Interviewer: A phenylalanine near the start of the target chain sits on a strand whose backbone is open for pairing. That is the site on this DUF1828 domain-containing protein from Schleiferilactobacillus harbinensis, and the starting design is a 67-residue minibinder.

Target: MQTTFQFSCIDDSHIRFNTPLTAPYGDGITLLITAHDDDRFLVSDQGYTIWNLESRGISMTRSGSARFDQLQKIVHNNYADFDPATLNIFMAGTRAVLPTMINAVLNTVLTVSDFAFSKVFLPE

Starting binder: MKITKKEYKENAEGEKEYQESLGNVTVSVKVDSPAFTVEFVLELFRRFIEKNPRVFELALKRLRGEQ

Structure prediction before any mutation:
Amino acid sequence: MQTTFQFSCIDDSHIRFNTPLTAPYGDGITLLITAHDDDRFLVSDQGYTIWNLESRGISMTRSGSARFDQLQKIVHNNYADFDPATLNIFMAGTRAVLPTMINAVLNTVLTVSDFAFSKVFLPE
Amino acid sequence: MKITKKEYKENAEGEKEYQESLGNVTVSVKVDSPAFTVEFVLELFRRFIEKNPRVFELALKRLRGEQ
Repeated sequence: MQTTFQFSCIDDSHIRFNTPLTAPYGDGITLLITAHDDDRFLVSDQGYTIWNLESRGISMTRSGSARFDQLQKIVHNNYADFDPATLNIFMAGTRAVLPTMINAVLNTVLTVSDFAFSKVFLPE
Repeated sequence: MKITKKEYKENAEGEKEYQESLGNVTVSVKVDSPAFTVEFVLELFRRFIEKNPRVFELALKRLRGEQ
């Protein structure tokens, strides 16, 4: 098996996108794609990226912290969104924009994950 | 991007799986649904890869000098 991207149906409105890409901690990157009414979609990492970092002692969500400021910059620069209540990194949009949405969320996840290994790692 | 192989398979649980190979990259689509037909998902993947060929390159690098 070379390198595989997989789309797996969870139910009529949800598909899991498994990538062969891994975060620095060895976990594979998986995104959830949700279909809504009127041909609209949501792409989300289901909060896994931030949850995984925080479970390893890397706090990203404390209000006013340098790490939270950097998270918001990364999210903004990649045109994604972040929900601190659910930890989701996500983007919503139409069918026509969906490929761009997947790219935006994936790049955000990769950049946030790489931040943990930055030589200029900001204090909490 | 040019498709080099096409396969339609059924896994051990009776679920239908469609696979395409695009050089050293395989895309697998498992189960067709009203919102996510095989045709829609394949076009979605093609457009995604076209918009970010760096993801494709990174995936190949993760296979470790995958020659």

How do they meet?

Designer: The structures here are models, so every effect on binding is computed rather than measured. The binder's third strand pairs with the target strand bearing that residue, Phe5, while a loop and two helices cover the neighboring surface. Substituted residues are always the binder's, and the residues they touch are the target's.

Interviewer: One candidate changes Phe40 to Leu, Leu44 to Gln and Phe48 to Leu. These first-helix residues cover a patch including target Phe41, Leu98 and Ile102. What happens?

Designer: It is expected to be a weaker binder than the start, and has no reliable docking arrangement. Shrinking two rings and adding an amide probably leaves that greasy patch poorly covered.

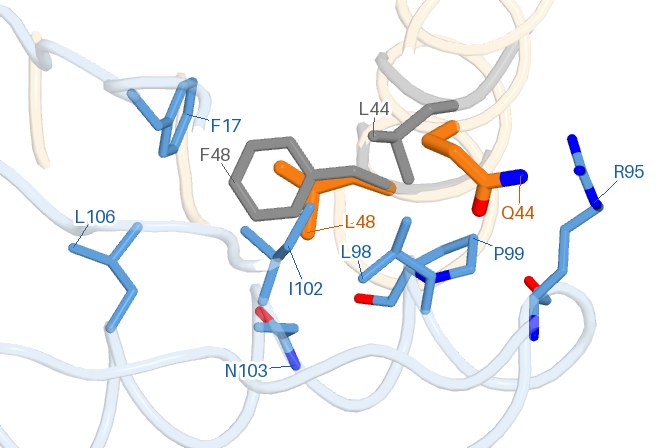
Phe48 to Leu and Leu44 to Gln near target Phe17, Leu98 and Ile102, with old side chains gray, new ones orange and target residues blue. Here and below, any dashes link polar atoms that lie close in one sampled model; the description keeps to bonds found in a majority of the models.

Interviewer: What about Glu20 to Leu, Thr26 to Ile and Ile49 to Leu? Only Thr26 has steady contacts, pairing with target Thr3 and Phe5 and touching Thr4.

Designer: Predicted stability is essentially unchanged, so the start remains the current lead. Ile26 keeps the backbone hydrogen bonds and adds contact with Gln2, while both leucines stay clear of the target.

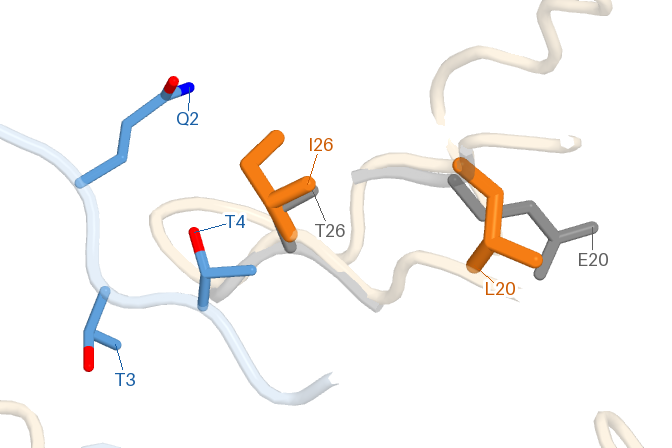
Thr26 to Ile and Glu20 to Leu, with target Gln2, Thr3 and Thr4.

Interviewer: Take Lys30 to Tyr, Phe36 to Tyr and Arg47 to Lys. Lys30 pairs with the target strand, Phe36 fills a pocket around Ile15, Ile33 and Phe41, and Arg47 bonds to Ala96's backbone.

Designer: The trio is predicted to destabilize the complex, and no dependable pose emerges. The pocket may not accommodate a hydroxyl, though the other substitutions could contribute.

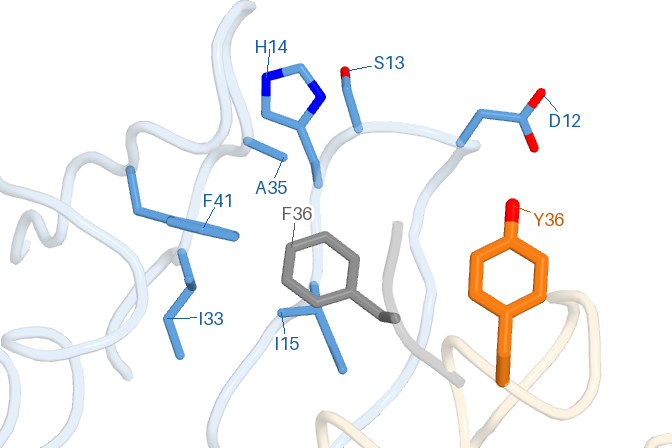
Phe36 to Tyr, overlaid on the earlier pose, with target Ile15, Ile33 and Phe41.

Interviewer: And Val25 to Tyr, Val27 to Leu and Leu44 to Asn? The valines touch target Phe5 and Phe7, and Leu44 rests on Leu98, Pro99 and Ile102.

Designer: A weaker binder is expected, with uncertain placement. The larger strand residues might crowd the rings, and asparagine is a poor chemical match for Leu44's neighbors.

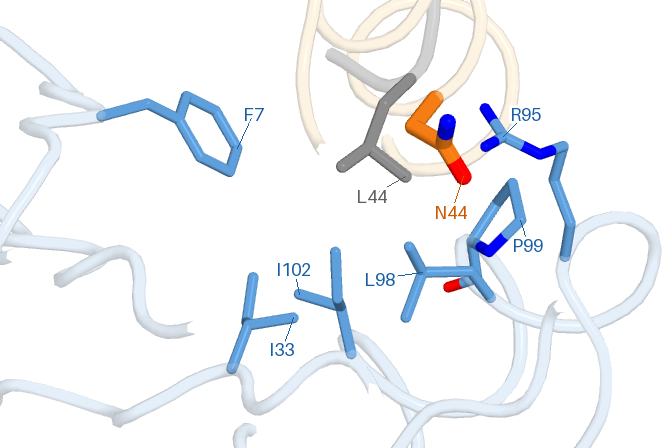
Leu44 to Asn near target Leu98, Pro99 and Ile102.

Interviewer: Ser28 pairs with target Phe5 and Phe7 and touches Gln6. What does Ser28 to Ile do?

Designer: It is predicted to stabilize the complex, giving a new lead. Ile28 keeps those contacts and adds Thr4. Its branched side chain favors strand geometry, which plausibly helps. Elsewhere, binder Arg62 gains a salt bridge to target Asp114, and binder Arg47 loses its backbone bond.

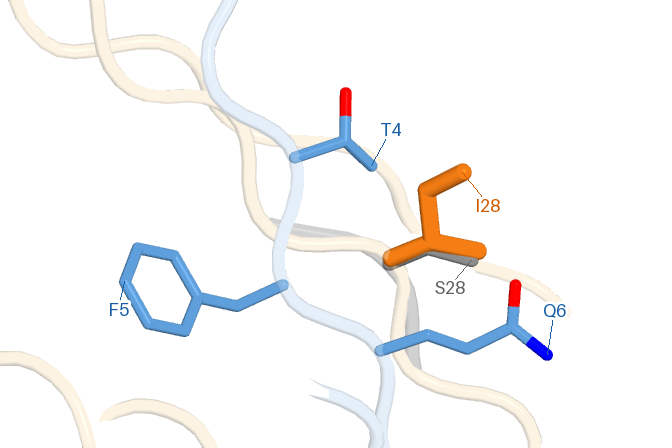
Ser28 to Ile beside target Thr4, Phe5 and Gln6.

Interviewer: Consider Ser33 to Ala, Phe36 to Leu and Leu60 to Lys. Ser33 bonds to target Asp12's backbone, Phe36 occupies its pocket, and Leu60 grazes Thr3.

Designer: This is expected to be a much weaker binder than the current lead, without a trustworthy pose. Leucine may underfill the pocket, while alanine has no hydroxyl for Asp12.

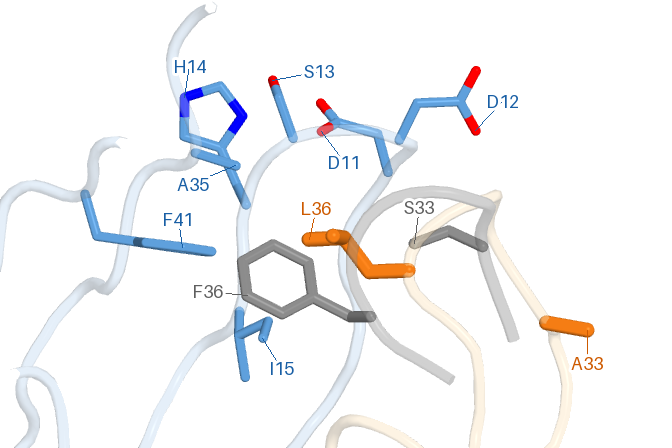
Phe36 to Leu and Ser33 to Ala near target Asp12, Ile15 and Phe41.

Interviewer: How about Ser33 to Tyr, Val55 to Ser and Arg62 to Thr? Besides Ser33's bond, that involves Val55's contacts with target Phe5 and Leu106, and Arg62's with Leu21, Leu110 and Asp114.

Designer: Together they are predicted to destabilize the complex severely, leaving its geometry unresolved. Small polar residues likely cost the second helix both nonpolar contact and its salt bridge.

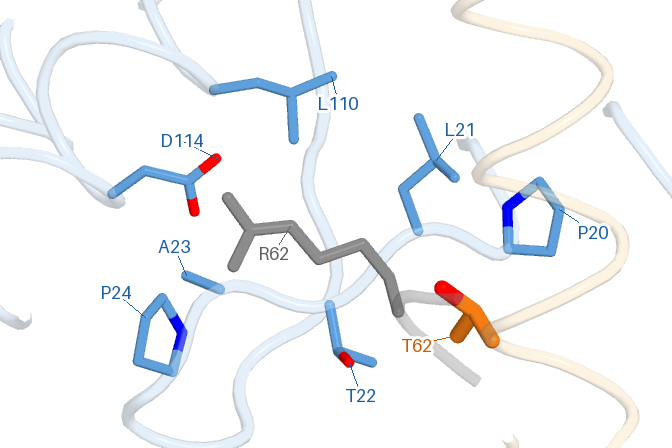
Arg62 to Thr near target Leu21, Leu110 and Asp114.

Interviewer: What about Leu44 to Arg alone, over target Leu98, Pro99 and Ile102?

Designer: Expect a far weaker binder, for which the model finds no convincing fit. Here the responsible substitution is clear, and the likely cause is a long, charged side chain forced into a hydrophobic patch.

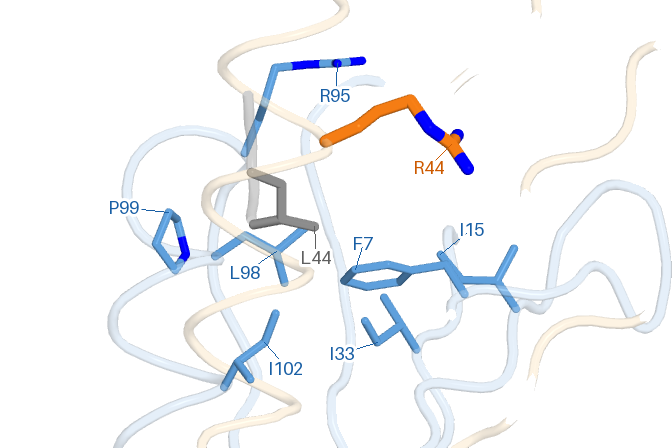
Leu44 to Arg, overlaid on the earlier pose, with target Leu98, Pro99 and Ile102.

Interviewer: Another candidate has Phe36 to Val, Phe40 to Glu and Phe56 to Asn. These rings touch, respectively, the pocket, target Phe41, Arg95 and Leu98, and Thr3.

Designer: The prediction is strong destabilization, with no settled pose. Removing all three probably sacrifices substantial hydrophobic burial, which nearby Arg95 seems unable to offset by attracting the glutamate.

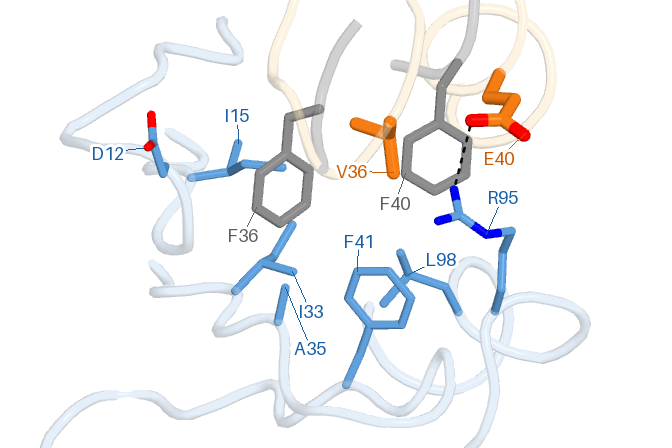
Phe36 to Val and Phe40 to Glu near target Ile15, Phe41 and Arg95.

Interviewer: Now Val25 to Ile and Lys51 to Gln. In the current lead, Val25 touches target Phe5 and Lys51 only brushes Asn103.

Designer: This candidate is expected to be a stronger binder and takes the lead. Ile25 stays on Phe5, while Gln51 hydrogen-bonds to Thr100's side chain and backbone. Those bonds are an attractive explanation, though isoleucine may contribute.

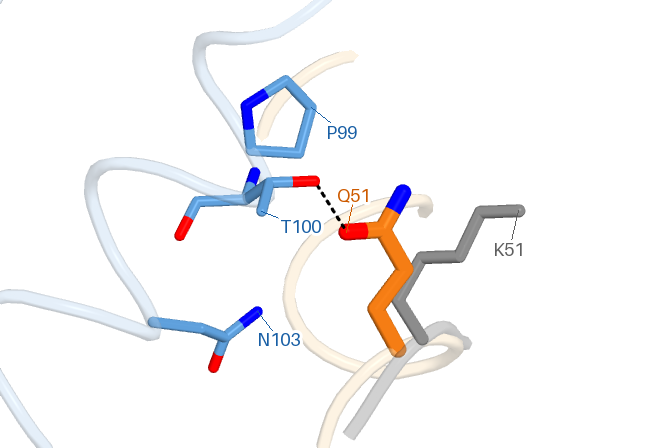
Lys51 to Gln beside target Pro99, Thr100 and Asn103.

Interviewer: What follows from Glu20 to Tyr, Val29 to Leu and Ser33 to Thr? Glu20 has no steady partner, Val29 scarcely reaches target Phe7, and Ser33 bonds to Asp12.

Designer: They are predicted to stabilize the complex, and all carry forward. Leu29 now lies against Phe7, Thr33 touches Asp12 without the hydrogen bond, and Tyr20 makes no lasting contact. Leucine's longer reach may account for the gain.

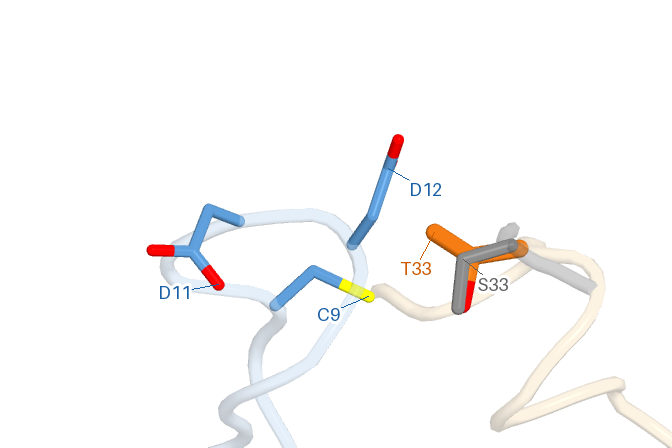
Ser33 to Thr near target Cys9, Asp11 and Asp12.

Interviewer: Then Lys30 to Val, Phe48 to His and Leu58 to Met? Lys30 lies along target Gln6 and Ser8, Phe48 spans Phe5, Phe17, Ile102, Asn103 and Leu106, and Leu58 skims Leu21 and Leu110.

Designer: That gives what is expected to be a weaker binder. Met58 settles on Leu110, but Val30 loses Gln6, and His48 loses Phe5, Leu106 and a backbone bond to Asn103. Histidine may be too polar for this hollow.

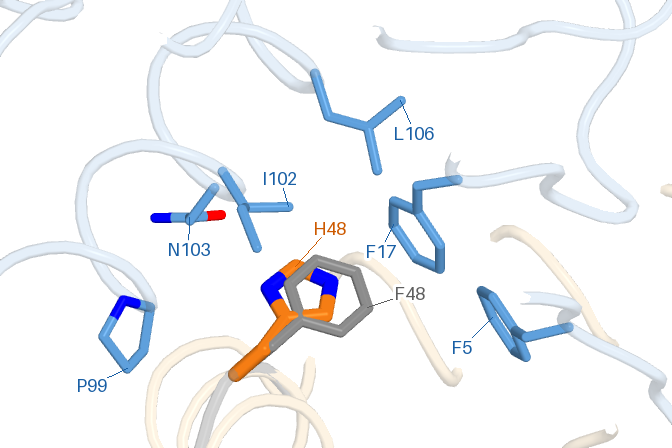
Phe48 to His among target Phe5, Phe17, Ile102 and Leu106.

Interviewer: Suppose we have Ile25 to Thr, Leu44 to Val and Phe48 to Met. Ile25 touches target Phe5, and the other two share the patch around Ile102.

Designer: A much stronger binder is expected, and it becomes the current lead. Thr25 keeps Phe5, and Val44 keeps Leu98 and Pro99. Met48 contacts Phe17, Pro99, Ile102 and Asn103, while binder Ser21 and Gly23 gain hydrogen bonds to target Gln2. Smaller or more flexible nonpolar residues may seat the helix better, but the contacts don't fully explain so large a gain.

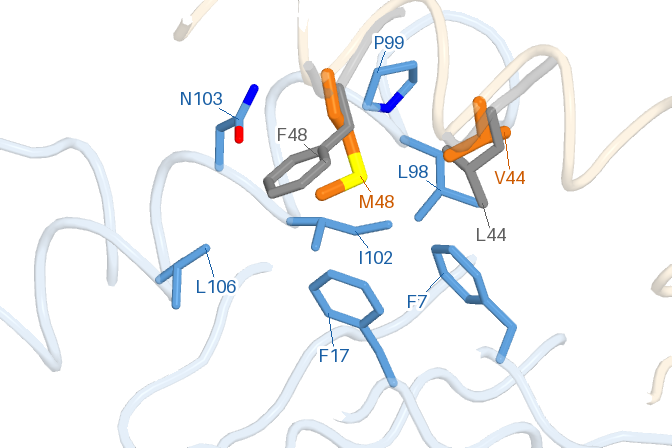
Phe48 to Met and Leu44 to Val against target Phe17, Leu98, Pro99 and Ile102.

Interviewer: What of Thr25 to Ile, Lys30 to Val and Leu63 to Val? They touch target Phe5, Gln6 and Ser8, and Met1 through Thr3, respectively.

Designer: These are predicted to destabilize the complex. Ile25 retains Phe5, but Val30 loses Gln6 and Val63 loses Gln2. Binder Ser21 and Gly23 also release Gln2, suggesting a looser hold on the target's N-terminus.

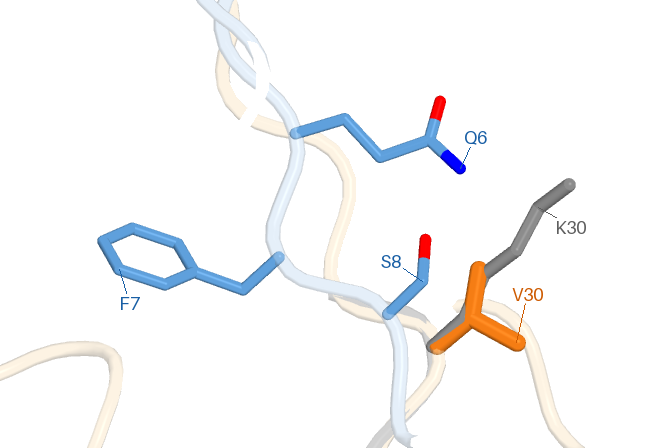
Lys30 to Val beside target Gln6, Phe7 and Ser8.

Interviewer: Consider Ser21 to Gln, Phe45 to Asp and Phe56 to Met. Ser21 bonds to target Gln2, Phe45 meets Phe5, Phe7 and Phe17, and Phe56 touches Phe5.

Designer: The result is expected to be a far weaker binder, with no credible docked structure. A carboxylate buried among three aromatic rings is the likeliest problem.

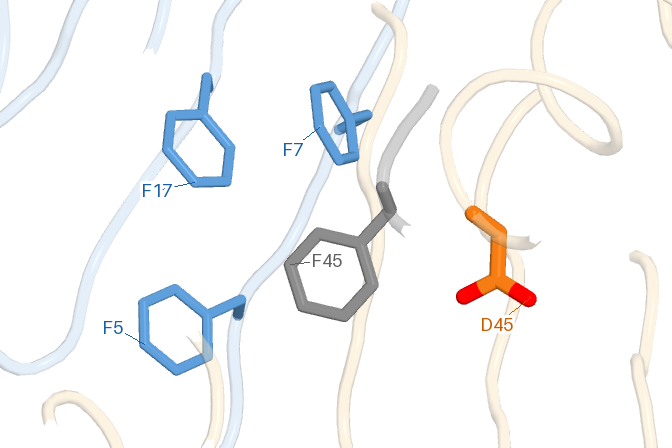
Phe45 to Asp, overlaid on the earlier pose, with target Phe5, Phe7 and Phe17.

Interviewer: And Ile28 to Ser, Phe36 to Leu and Asn52 to Phe? Ile28 pairs with target Phe5 and Phe7, Phe36 fills the pocket, and Asn52 bonds to Asn103 and Asn107.

Designer: Destabilization is predicted, and the binder slides. Ser28 now pairs with Thr3 and Phe5, Leu36 leaves the pocket, and Phe52 rests around Pro99 without asparagine's bonds. The replaced residues may help hold the strands in register.

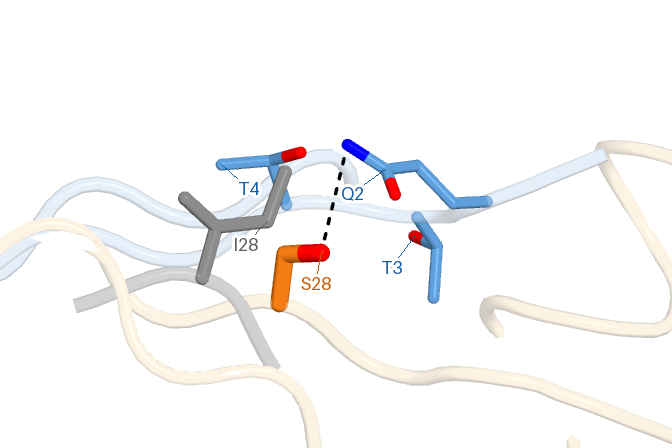
Ile28 to Ser, with the old binder overlaid on the new pose, beside target Gln2, Thr3 and Thr4.

Interviewer: How do Phe36 to Asn, Phe40 to Met and Asn52 to His fare? The originals engage the pocket, target Phe41, Arg95 and Leu98, and the two target asparagines.

Designer: This candidate is expected to be a weaker binder, and its pose shifts. Asn36 has no steady contact, Met40 loses Leu98, and His52 bonds to Thr100 instead. Losing the pocket anchor plausibly lets the binder drift.

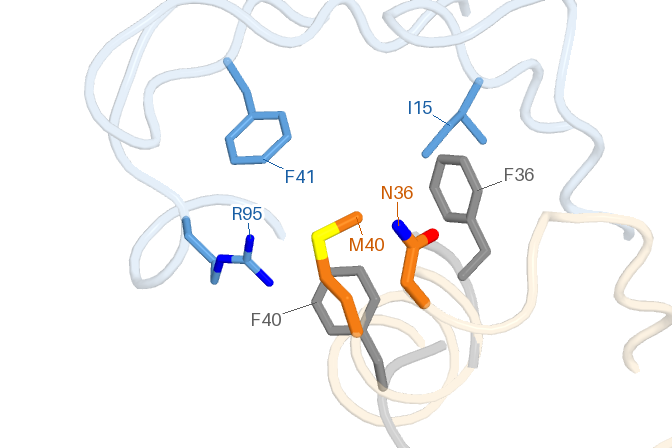
Phe36 to Asn and Phe40 to Met, with the old binder overlaid on the new pose, near target Ile15, Phe41 and Arg95.

Interviewer: Take Phe36 to Tyr, Gln51 to Tyr and Leu58 to Asp. Their present partners are the pocket, target Thr100 and Leu21.

Designer: They are predicted to destabilize the complex greatly, and the binder moves. Tyr36 and Asp58 make no steady contact, while Tyr51 touches Pro99 without bonding to Thr100. Added polarity at two nonpolar contacts probably matters.

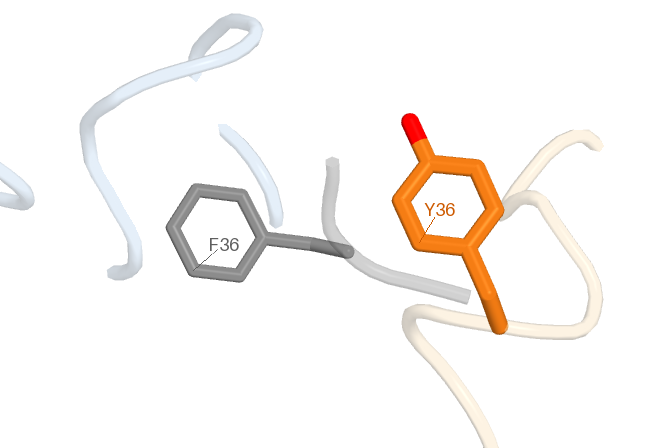
Phe36 to Tyr, with the old binder overlaid on the new pose and no target residue near enough to draw.

Interviewer: What about Phe36 to Arg, Gln51 to Met and Leu60 to Met? The originals contact the pocket, target Thr100 and Thr3.

Designer: A much weaker binder is expected. Arg36 stays out of the pocket, Met51 loses the Thr100 bonds, and Met60 moves to target Met1. The pocket presumably disfavors charge, and methionine cannot replace an amide's hydrogen bonding.

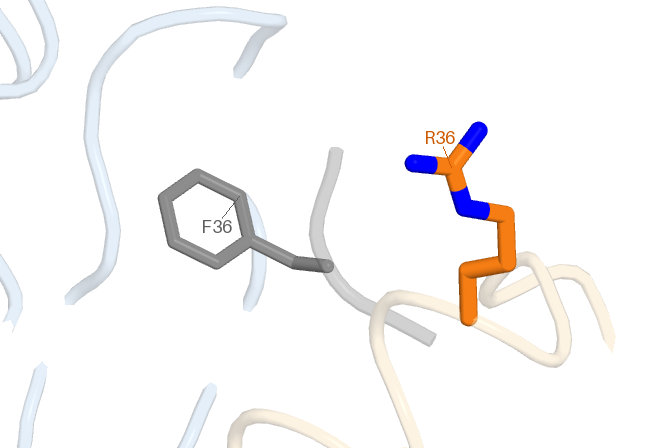
Phe36 to Arg, with the old binder overlaid on the new pose and no target residue within drawing range.

Interviewer: Which design is best overall?

Designer: The lead carrying Tyr20, Thr25, Ile28, Leu29, Thr33, Val44, Met48 and Gln51. It is expected to be a much stronger binder than the start, and its interface is modeled with confidence.

Final binder: MKITKKEYKENAEGEKEYQYSLGNTTVILKVDTPAFTVEFVLEVFRRMIEQNPRVFELALKRLRGEQ

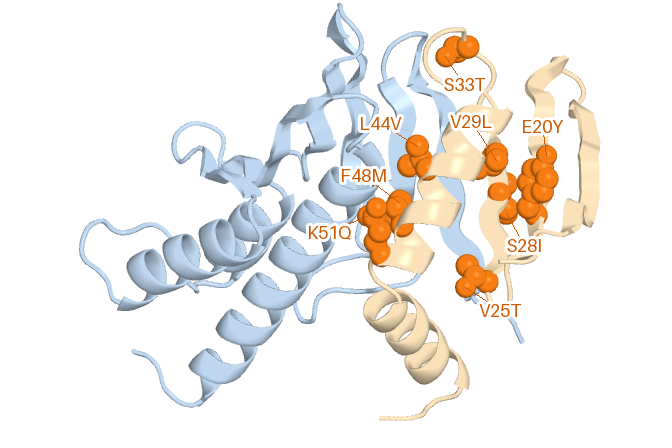
The final complex, with the target pale blue, the binder pale orange and side chains differing from the start as orange spheres.

Interviewer: What does this target want from a binder?

Designer: The predictions favor a strand paired along target Thr3 to Cys9, with branched Ile28, Leu29 reaching Phe7 and Lys30 lying across Gln6 and Ser8. They favor Phe36 in the Ile15 pocket: every candidate replacing it fares worse, although it never changes alone. Binder Phe40 and Phe45 supply further aromatic contact, while positions 44 and 48 suit nonpolar side chains, with Val and Met the best pairing seen. At the rim, the amides of binder Gln51 and Asn52 match target Thr100, Asn103 and Asn107. The predictions argue against losing those hydrogen bonds, emptying the pocket, or putting polar and charged groups on the hydrophobic face, most clearly arginine at binder position 44.